# Mutations in a minibinder against a DUF1722 domain-containing protein

The binder covers a largely helical surface of a DUF1722 domain-containing protein from Lactobacillaceae. Tyrosines, a tryptophan and a histidine lie there among lysines and arginines, and short stretches of loop complete the site.

Target sequence: MTTWQTTWAINKYWLMARSQHLYNQGRALAKNNAWNADKQQAFSQLLATANTLTPTKQTLTTAYQHVWGYFKKRCTPAERATYLQLLATLTPDNDQLGPFLKQLAHTYQVDYLLNSRLIQEL

Starting sequence of the 68-residue minibinder: SKKKKEVAKRFDELALKYQYDDYSLKELKKGLDDPKKALEYVERYINEQGGQNPKLIKELKEAVKILQ

Computed backbone of the complex, before any changes:
């Protein structure tokens, strides 16, 4: 079974919001397609390490820009304007962009995002 | 070439149909400049998505065959 691949898909944007380095390590675990207990333990440790990190303006921006990519070809001009406005004021302490992207994931029924940890924790 | 443009157009259609992200679309299109690498870039995408969307994966592989 490939349950850890599903775990990777759920956690990848949450990791990206905290550390590109930890995101890259998790991606490398996914590339071999061989699932085993050692990889599950390594990935659990990556998640534990990431949980000690607080998103920065830069890492959060990177993650949200990737999430926005799911909407670029289908959004309305008003939604694009709102995205740019909320991105311009984004800080970890004033994050109106995350909830807006969650709203868009519901509007456009993007299940991959709706199942992701990043979106669910918003 | 005409085959590259045809596959790129098919990728655009599939992105809308299956709602995959603009970053992945741009990465997939980079493989089209080298037909031998086009399938390799699709395999990278499959790994990045954790094996999700099997219908999309099948259609991406079929589209790349046009380059042959």
């Amino acid at each position: 079974m490939t349950t850890w691949q599903t775990t990777w898909a759920i956690n990848k944007y949450w990791l990206m919001a905290r550390s590109q380095h930890l995101y890259n390590q998790g991606r490398a675990l996914a590339k071999n397609n061989a699932w085993n207990a050692d990889k599950q333990q390594a990935f659990s440790q990556l998640l534990a390490t990431a949980n000690t990190l607080t998103p920065t303006k830069q890492t959060l921006t990177t993650a949200y820009q990737h999430v926005w990519g799911y909407f670029k070809k289908r959004c309305t001009p008003a939604e694009r304007a709102t995205y740019l406005q909320l991105l311009a004021t984004l800080t970890p302490d004033n994050d109106q962009l995350g909830p807006f992207l969650k709203q868009l994931a519901h509007t456009y029924q993007v299940d991959y995002l709706l199942n992701s940890r990043l979106i669910q924790e918003l | 070439s005409k085959k590259k443009k045809e596959v790129a157009k098919r990728f655009d259609e599939l992105a809308l149909k299956y709602q995959y992200d603009d970053y992945s679309l741009k990465e997939l299109k980079k493989g089209l400049d080298d037909p031998k690498k086009a399938l390799e870039y699709v395999e990278r995408y499959i790994n990045e998505q954790g094996g999700q969307n099997p219908k999309l994966i099948k259609e991406l592989k079929e589209a790349v065959k046009i380059l042959q």

Every structure and outcome here reflects a computational model's view of the interface, and none is a laboratory measurement.

Initially, binder Q19, D21, D22 and Y23, spanning a loop and the start of helix 2, meet the target around H66, G69, Y70, K72 and R74. Binder E48 and Q49, in helix 3, reach target W8, K12, Y23 and Y112. Each variant is made from, and compared with, the best design so far, called the reference. Mutations always refer to the binder.

## D12N+D21N

The D12N+D21N variant is predicted to bind worse than the starting design. In the reference, binder D12 in helix 1 has no lasting target contact, while loop residue D21 rests against target G69 and Y70. The variant cannot be placed reliably on the target. Removing negative charge near a basic surface may be responsible, but the two mutations' effects cannot be separated.

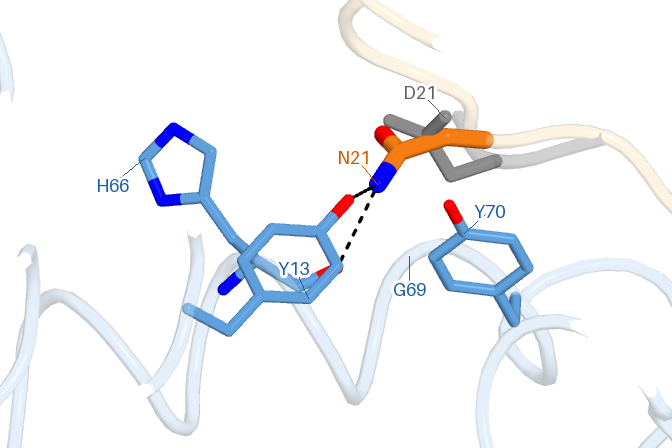
D21N near target H66, G69 and Y70, with the old side chain in gray, the new one in orange and target residues in blue. Only one of the repeated predictions is pictured each time, with dashes for its possible hydrogen bonds; the text counts only contacts that most of the models share.

## Y20V+I46R

Y20V+I46R comes out ahead in the prediction and becomes the reference. Neither loop position 20 nor position 46 in helix 3 touches the target consistently, before or after. Elsewhere, binder N47 gains a hydrogen bond to the backbone of target K31, and binder E48 a salt bridge with target R27. The benefit may therefore be indirect, and neither mutation can be credited alone.

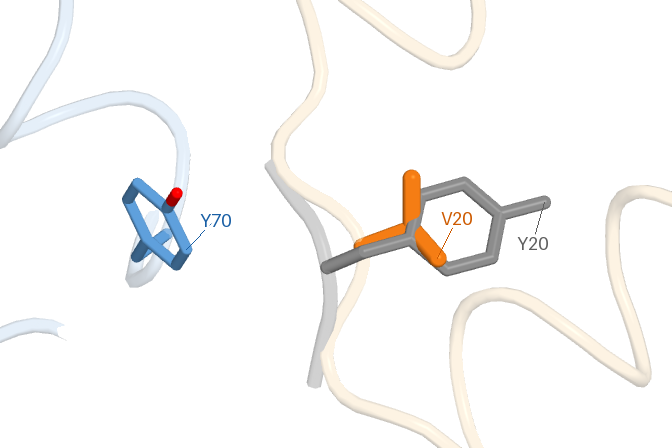
Y20V beside target Y70.

## Q19K+E48Q

With Q19K+E48Q, predicted affinity falls sharply, and no dependable binding arrangement emerges. In the reference, binder Q19 lies against target R74 and V110. Binder E48 forms salt bridges with target K12 and R27, a hydrogen bond to target Y23, and backbone hydrogen bonds to target W8 and K12. Glutamine cannot keep the salt bridges, and lysine brings positive charge toward an arginine, so either change could be costly.

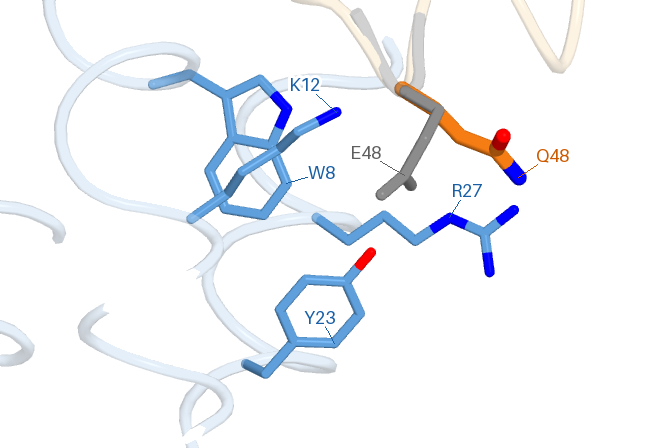
E48Q overlaid on the reference pose, with target W8, K12, Y23 and R27.

## Q19W

Q19W leaves predicted affinity about the same and is not kept. Like the glutamine, the tryptophan reaches from the loop to target R74 and V110, and it also packs against target Y70 and Y108. Binder L16 adds a backbone hydrogen bond to target R74. There appears to be room for a large ring, but no clear reward for it.

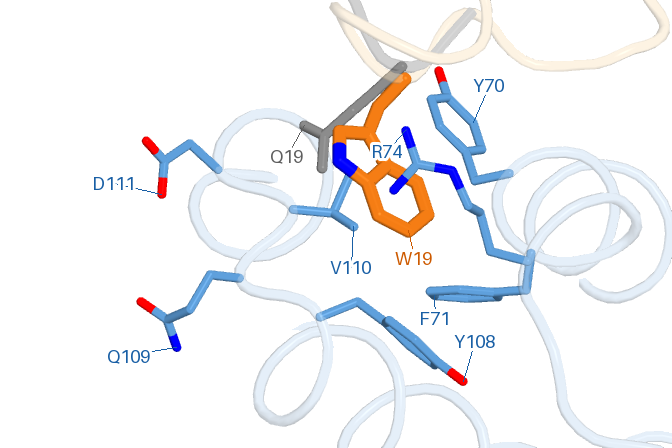
Q19W among target Y70, R74, Y108 and V110.

## K37N

K37N is predicted to strengthen binding and is carried forward. Neither lysine nor asparagine at this helix 3 position holds a contact with the target. Binder Q49 gains a backbone hydrogen bond to target Y112, while binder N47 loses its bond to target K31. These contacts do not clearly explain the gain, though a less positive binder may suit the basic site.

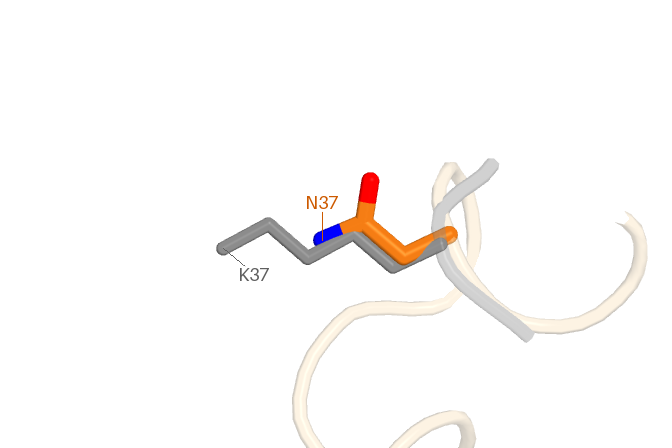
K37N, with no target residue near enough to be drawn.

## R44D

The R44D variant is predicted to bind more tightly. Position 44, also in helix 3, makes no persistent target contact with either side chain, but binder E48, one turn along, now packs against target K12 and R27. Reversing the charge plausibly eases the helix's approach to these positive residues. The reference now carries Y20V+K37N+R44D+I46R.

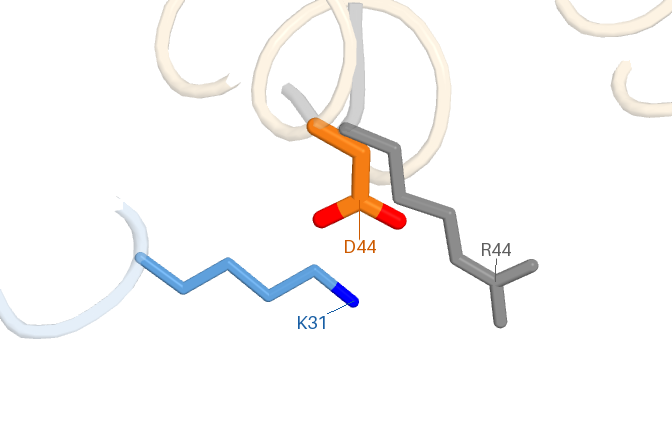
R44D with target K31.

## Q49V

Q49V comes out far behind in the prediction. The glutamine in helix 3 packs against target Y112 and makes both side-chain and backbone hydrogen bonds with it, whereas valine retains only the packing. Neighboring binder E48 also loses its packing against target K12 and R27, although it gains a salt bridge with the latter. A short, branched, nonpolar residue seems a poor substitute for glutamine's reach and amide group.

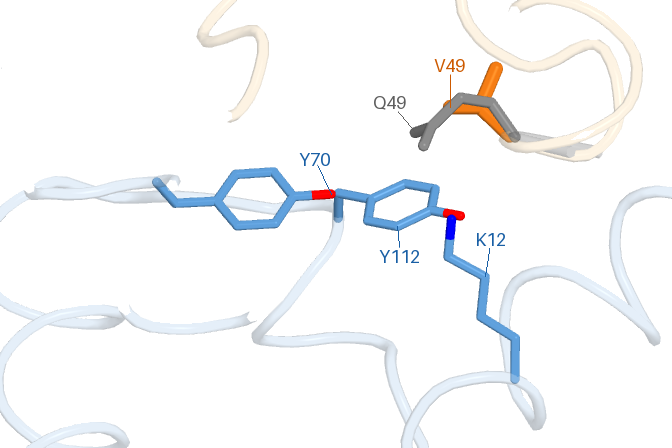
Q49V with target K12, Y70 and Y112.

## V20I

V20I comes out about level in the prediction, so valine stays. The valine only grazes target G69 from the loop, and isoleucine has no regular contact at all. Binder D22 gains a salt bridge with target K73, while binder Q49 loses a hydrogen bond to target Y112. These shifts may offset each other, or each may matter little.

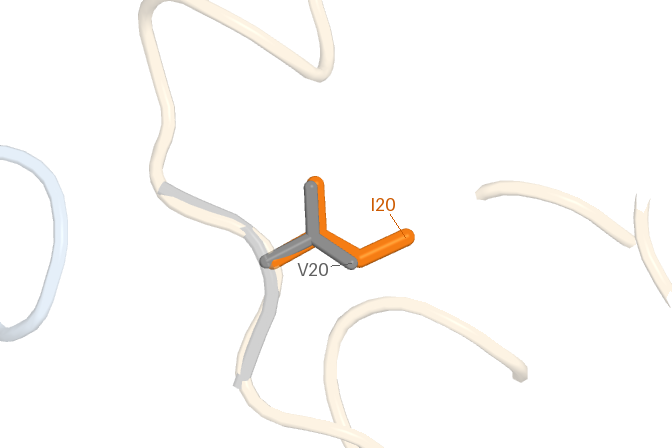
V20I, with no target residue within drawing distance.

## D21E+D22M

D21E+D22M is predicted to weaken binding greatly. In the reference, binder D21 sits against target G69 and Y70. Binder D22, in helix 2, packs against target G69 and K72, with a backbone-to-backbone hydrogen bond to the glycine and a salt bridge to the lysine. The variant's placement is uncertain. Glutamate may be too long for position 21, and methionine cannot form the salt bridge, but their shares of the loss are unknown.

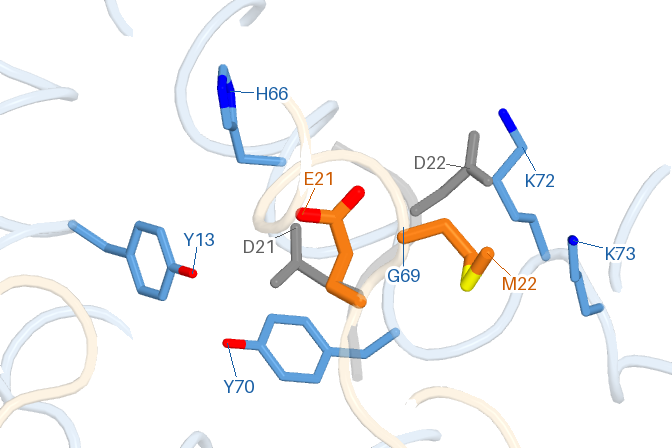
D21E+D22M with target G69, Y70, K72 and K73.

## D21Y+E48T

The D21Y+E48T variant is predicted to bind far worse, and the model finds no convincing way to seat it. Tyrosine adds a bulky ring where aspartate meets target G69 and Y70. Threonine lacks the charge and length with which glutamate reaches target K12 and Y23. Both parts of the interface change together, so the cause is unresolved.

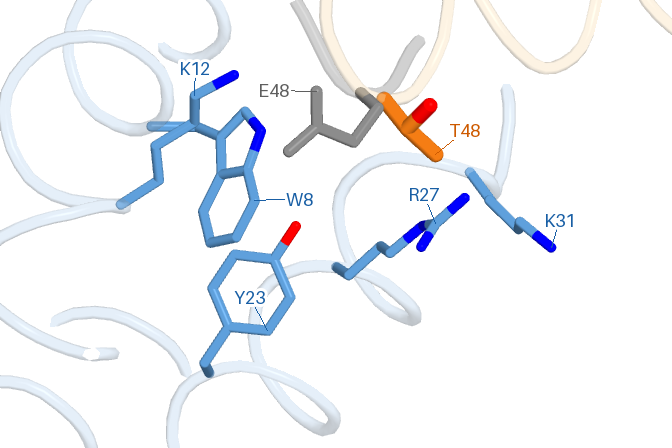
E48T superimposed on the reference pose, with target W8, K12, Y23 and R27.

## G50D

Predicted affinity falls steeply with G50D. The glycine, in the loop after helix 3, brushes target Q5, T6 and W8; with aspartate, the complex cannot be modelled with confidence. There may be no space for a side chain here, or the loop may need a backbone shape that only glycine readily adopts.

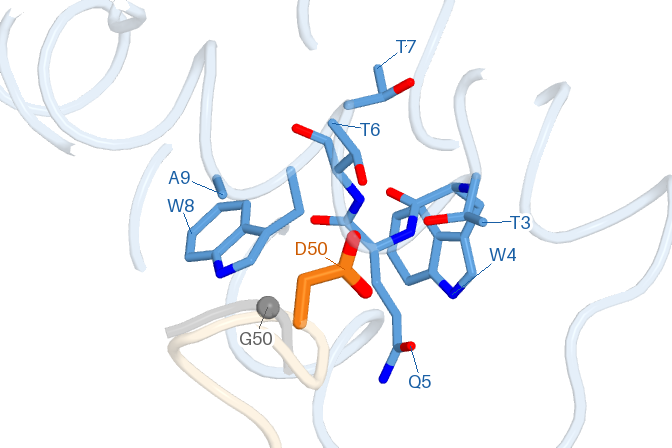
G50D laid onto the reference pose, near target Q5, T6 and W8.

## Y23E

The Y23E variant is predicted to bind more weakly. The binder's tyrosine in helix 2 lies against target H66, and glutamate keeps that packing while adding a hydrogen bond to the histidine. The new bond apparently does not repay the loss of nonpolar surface or the cost of partly shielding a charge from water.

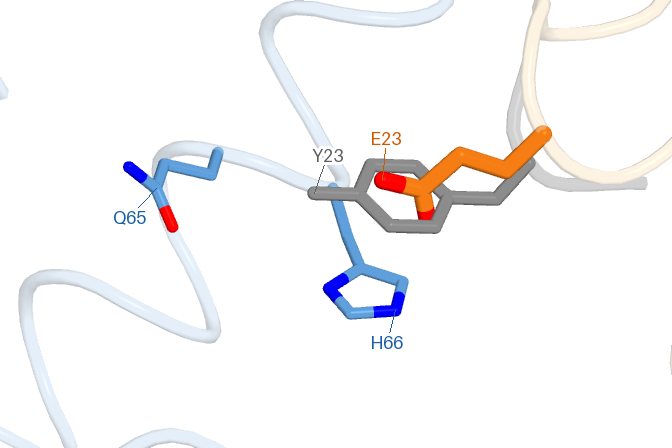
Y23E with target Q65 and H66.

## D12R+Y23F

D12R+Y23F is predicted to bind about as well as the reference and is not adopted. Binder D12 forms a salt bridge with target K73 in the current reference, and arginine gives this up without finding another partner. Phenylalanine preserves the packing against target H66. Unless the two effects cancel, both that salt bridge and the tyrosine hydroxyl seem dispensable.

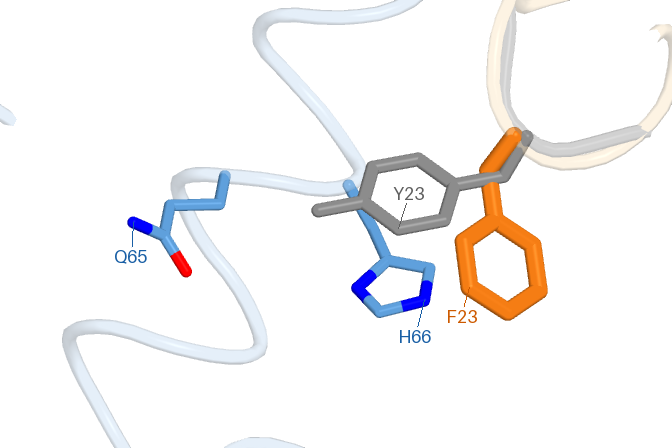
Y23F from the paired variant, with target Q65 and H66.

## D21V+G51L

D21V+G51L comes out far behind in the prediction, with no trustworthy position on the target. Valine replaces the aspartate lying against target G69 and Y70 with an uncharged, branched side chain. Leucine adds bulk at a loop glycine that only skims target Q5. Lost charge, crowding or a distorted loop could each contribute.

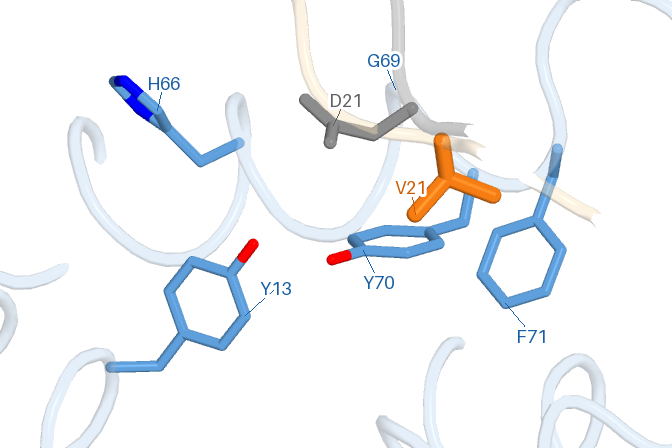
D21V overlaid on the reference pose, with target H66, G69 and Y70.

## V20Y+D22Q

V20Y+D22Q is predicted to weaken binding severely. Tyrosine extends valine's glancing contact with target G69 to target Y70 and Y112. Glutamine keeps the backbone hydrogen bond to target G69, but exchanges aspartate's packing and its salt bridge with target K72 for packing against target K73.

Binder Q19 also loses contact with target V110, and binder Q49 a hydrogen bond to target Y112, although binder K26 no longer sits near the like charge of target K72. The lost salt bridge is a plausible cause, but this pair does not isolate it.

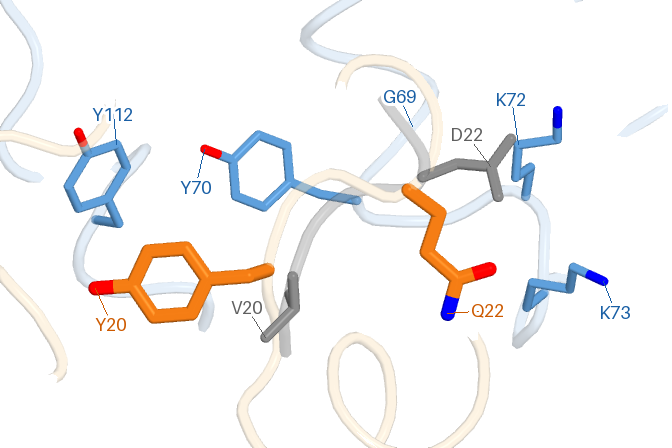
V20Y+D22Q with target G69, Y70, K72, K73 and Y112.

## D22G

With D22G, predicted affinity falls a long way, and the binder's placement becomes unreliable. Glycine removes the side chain that packs against target G69 and K72 and pairs with the lysine's charge. It may also loosen the start of helix 2, so the aspartate could matter for both contact and local structure.

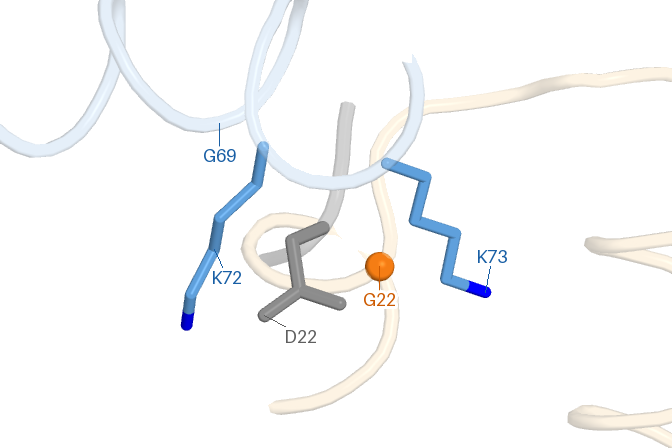
D22G with target G69, K72 and K73.

## Y23F

Y23F alone leaves predicted binding essentially unchanged, and the reference keeps its tyrosine. Either ring rests against target H66, suggesting that the hydroxyl adds little. This also implies that D12R is close to neutral in the earlier pair.

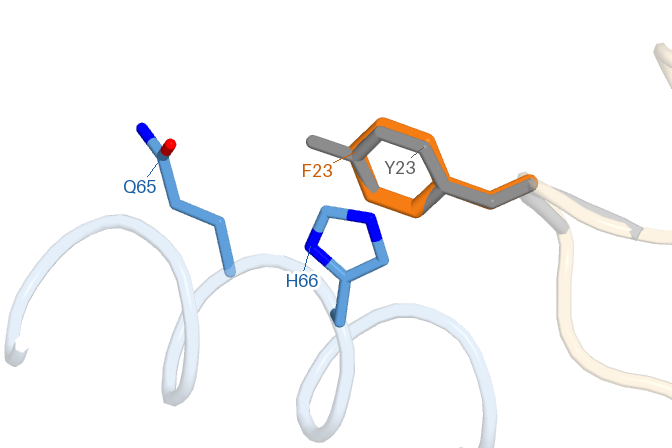
Y23F alone, with target Q65 and H66.

## E48K

The E48K variant is predicted to bind much more weakly and yields no credible complex. The reference glutamate packs against target K12 and R27, forms a salt bridge with the former and hydrogen-bonds to target Y23. Lysine probably turns that attraction into repulsion. The result agrees with the losses in both paired variants that remove this acid.

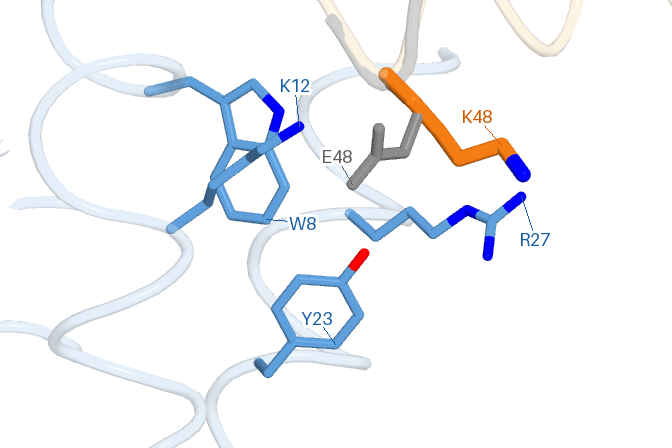
E48K placed on the reference pose, with target W8, K12, Y23 and R27.

## Y23L

Predicted affinity holds about steady with Y23L, which is not retained. Leucine packs against target H66 as tyrosine does, and binder N47 gains a hydrogen bond to the backbone of target K31. Taken with phenylalanine and glutamate, this suggests that the position favors nonpolar bulk without requiring a ring.

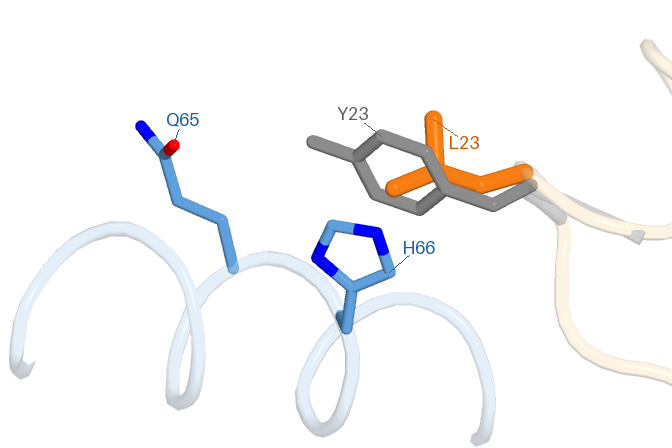
Y23L with target Q65 and H66.

## Y20V+K37N+R44D+I46R and the target's preferences

The best design overall carries Y20V+K37N+R44D+I46R. It is predicted to bind far better than the starting design, and its interface is modelled with confidence.

Final sequence: SKKKKEVAKRFDELALKYQVDDYSLKELKKGLDDPKNALEYVEDYRNEQGGQNPKLIKELKEAVKILQ

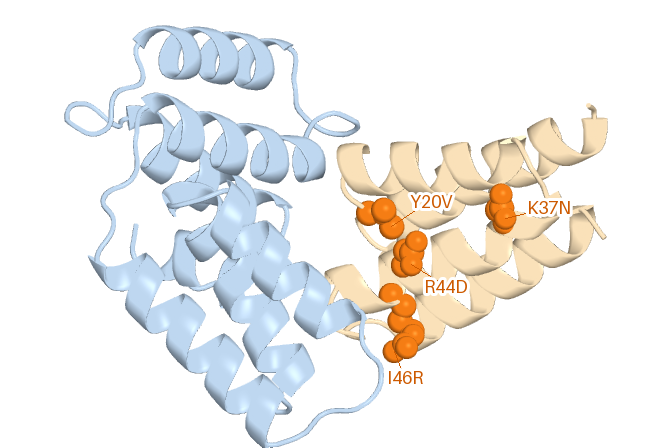
The whole final complex, with the target in pale blue, the binder in pale orange and the side chains that differ from the start as orange spheres.

None of the retained mutations makes a firm target contact itself. K37N and R44D each make the binder less positive, which may suit this basic surface. Net charge is not a sufficient guide, however: G50D and Y23E add negative charge and lower predicted affinity, while D12R appears tolerated.

The predictions favor a binder anchored in two places. Around the start of helix 2, they favor aspartate at position 22, paired with target K72, and a sizeable hydrophobic residue at position 23 against target H66. Aspartate at position 21, against target G69 and Y70, is also worth preserving, although every variant that replaces it carries a second mutation. In helix 3, they favor glutamate at position 48, facing target K12, Y23 and R27, and glutamine at position 49, hydrogen-bonded to target Y112. The following loop does best with glycine at position 50 and, less certainly, 51.

Binder position 19 accepts tryptophan and position 20 isoleucine without predicted gain. The changes to avoid, according to the predictions, are removing or reversing the anchoring acids, replacing glutamine 49 with a short nonpolar residue, and crowding the glycine loop after helix 3.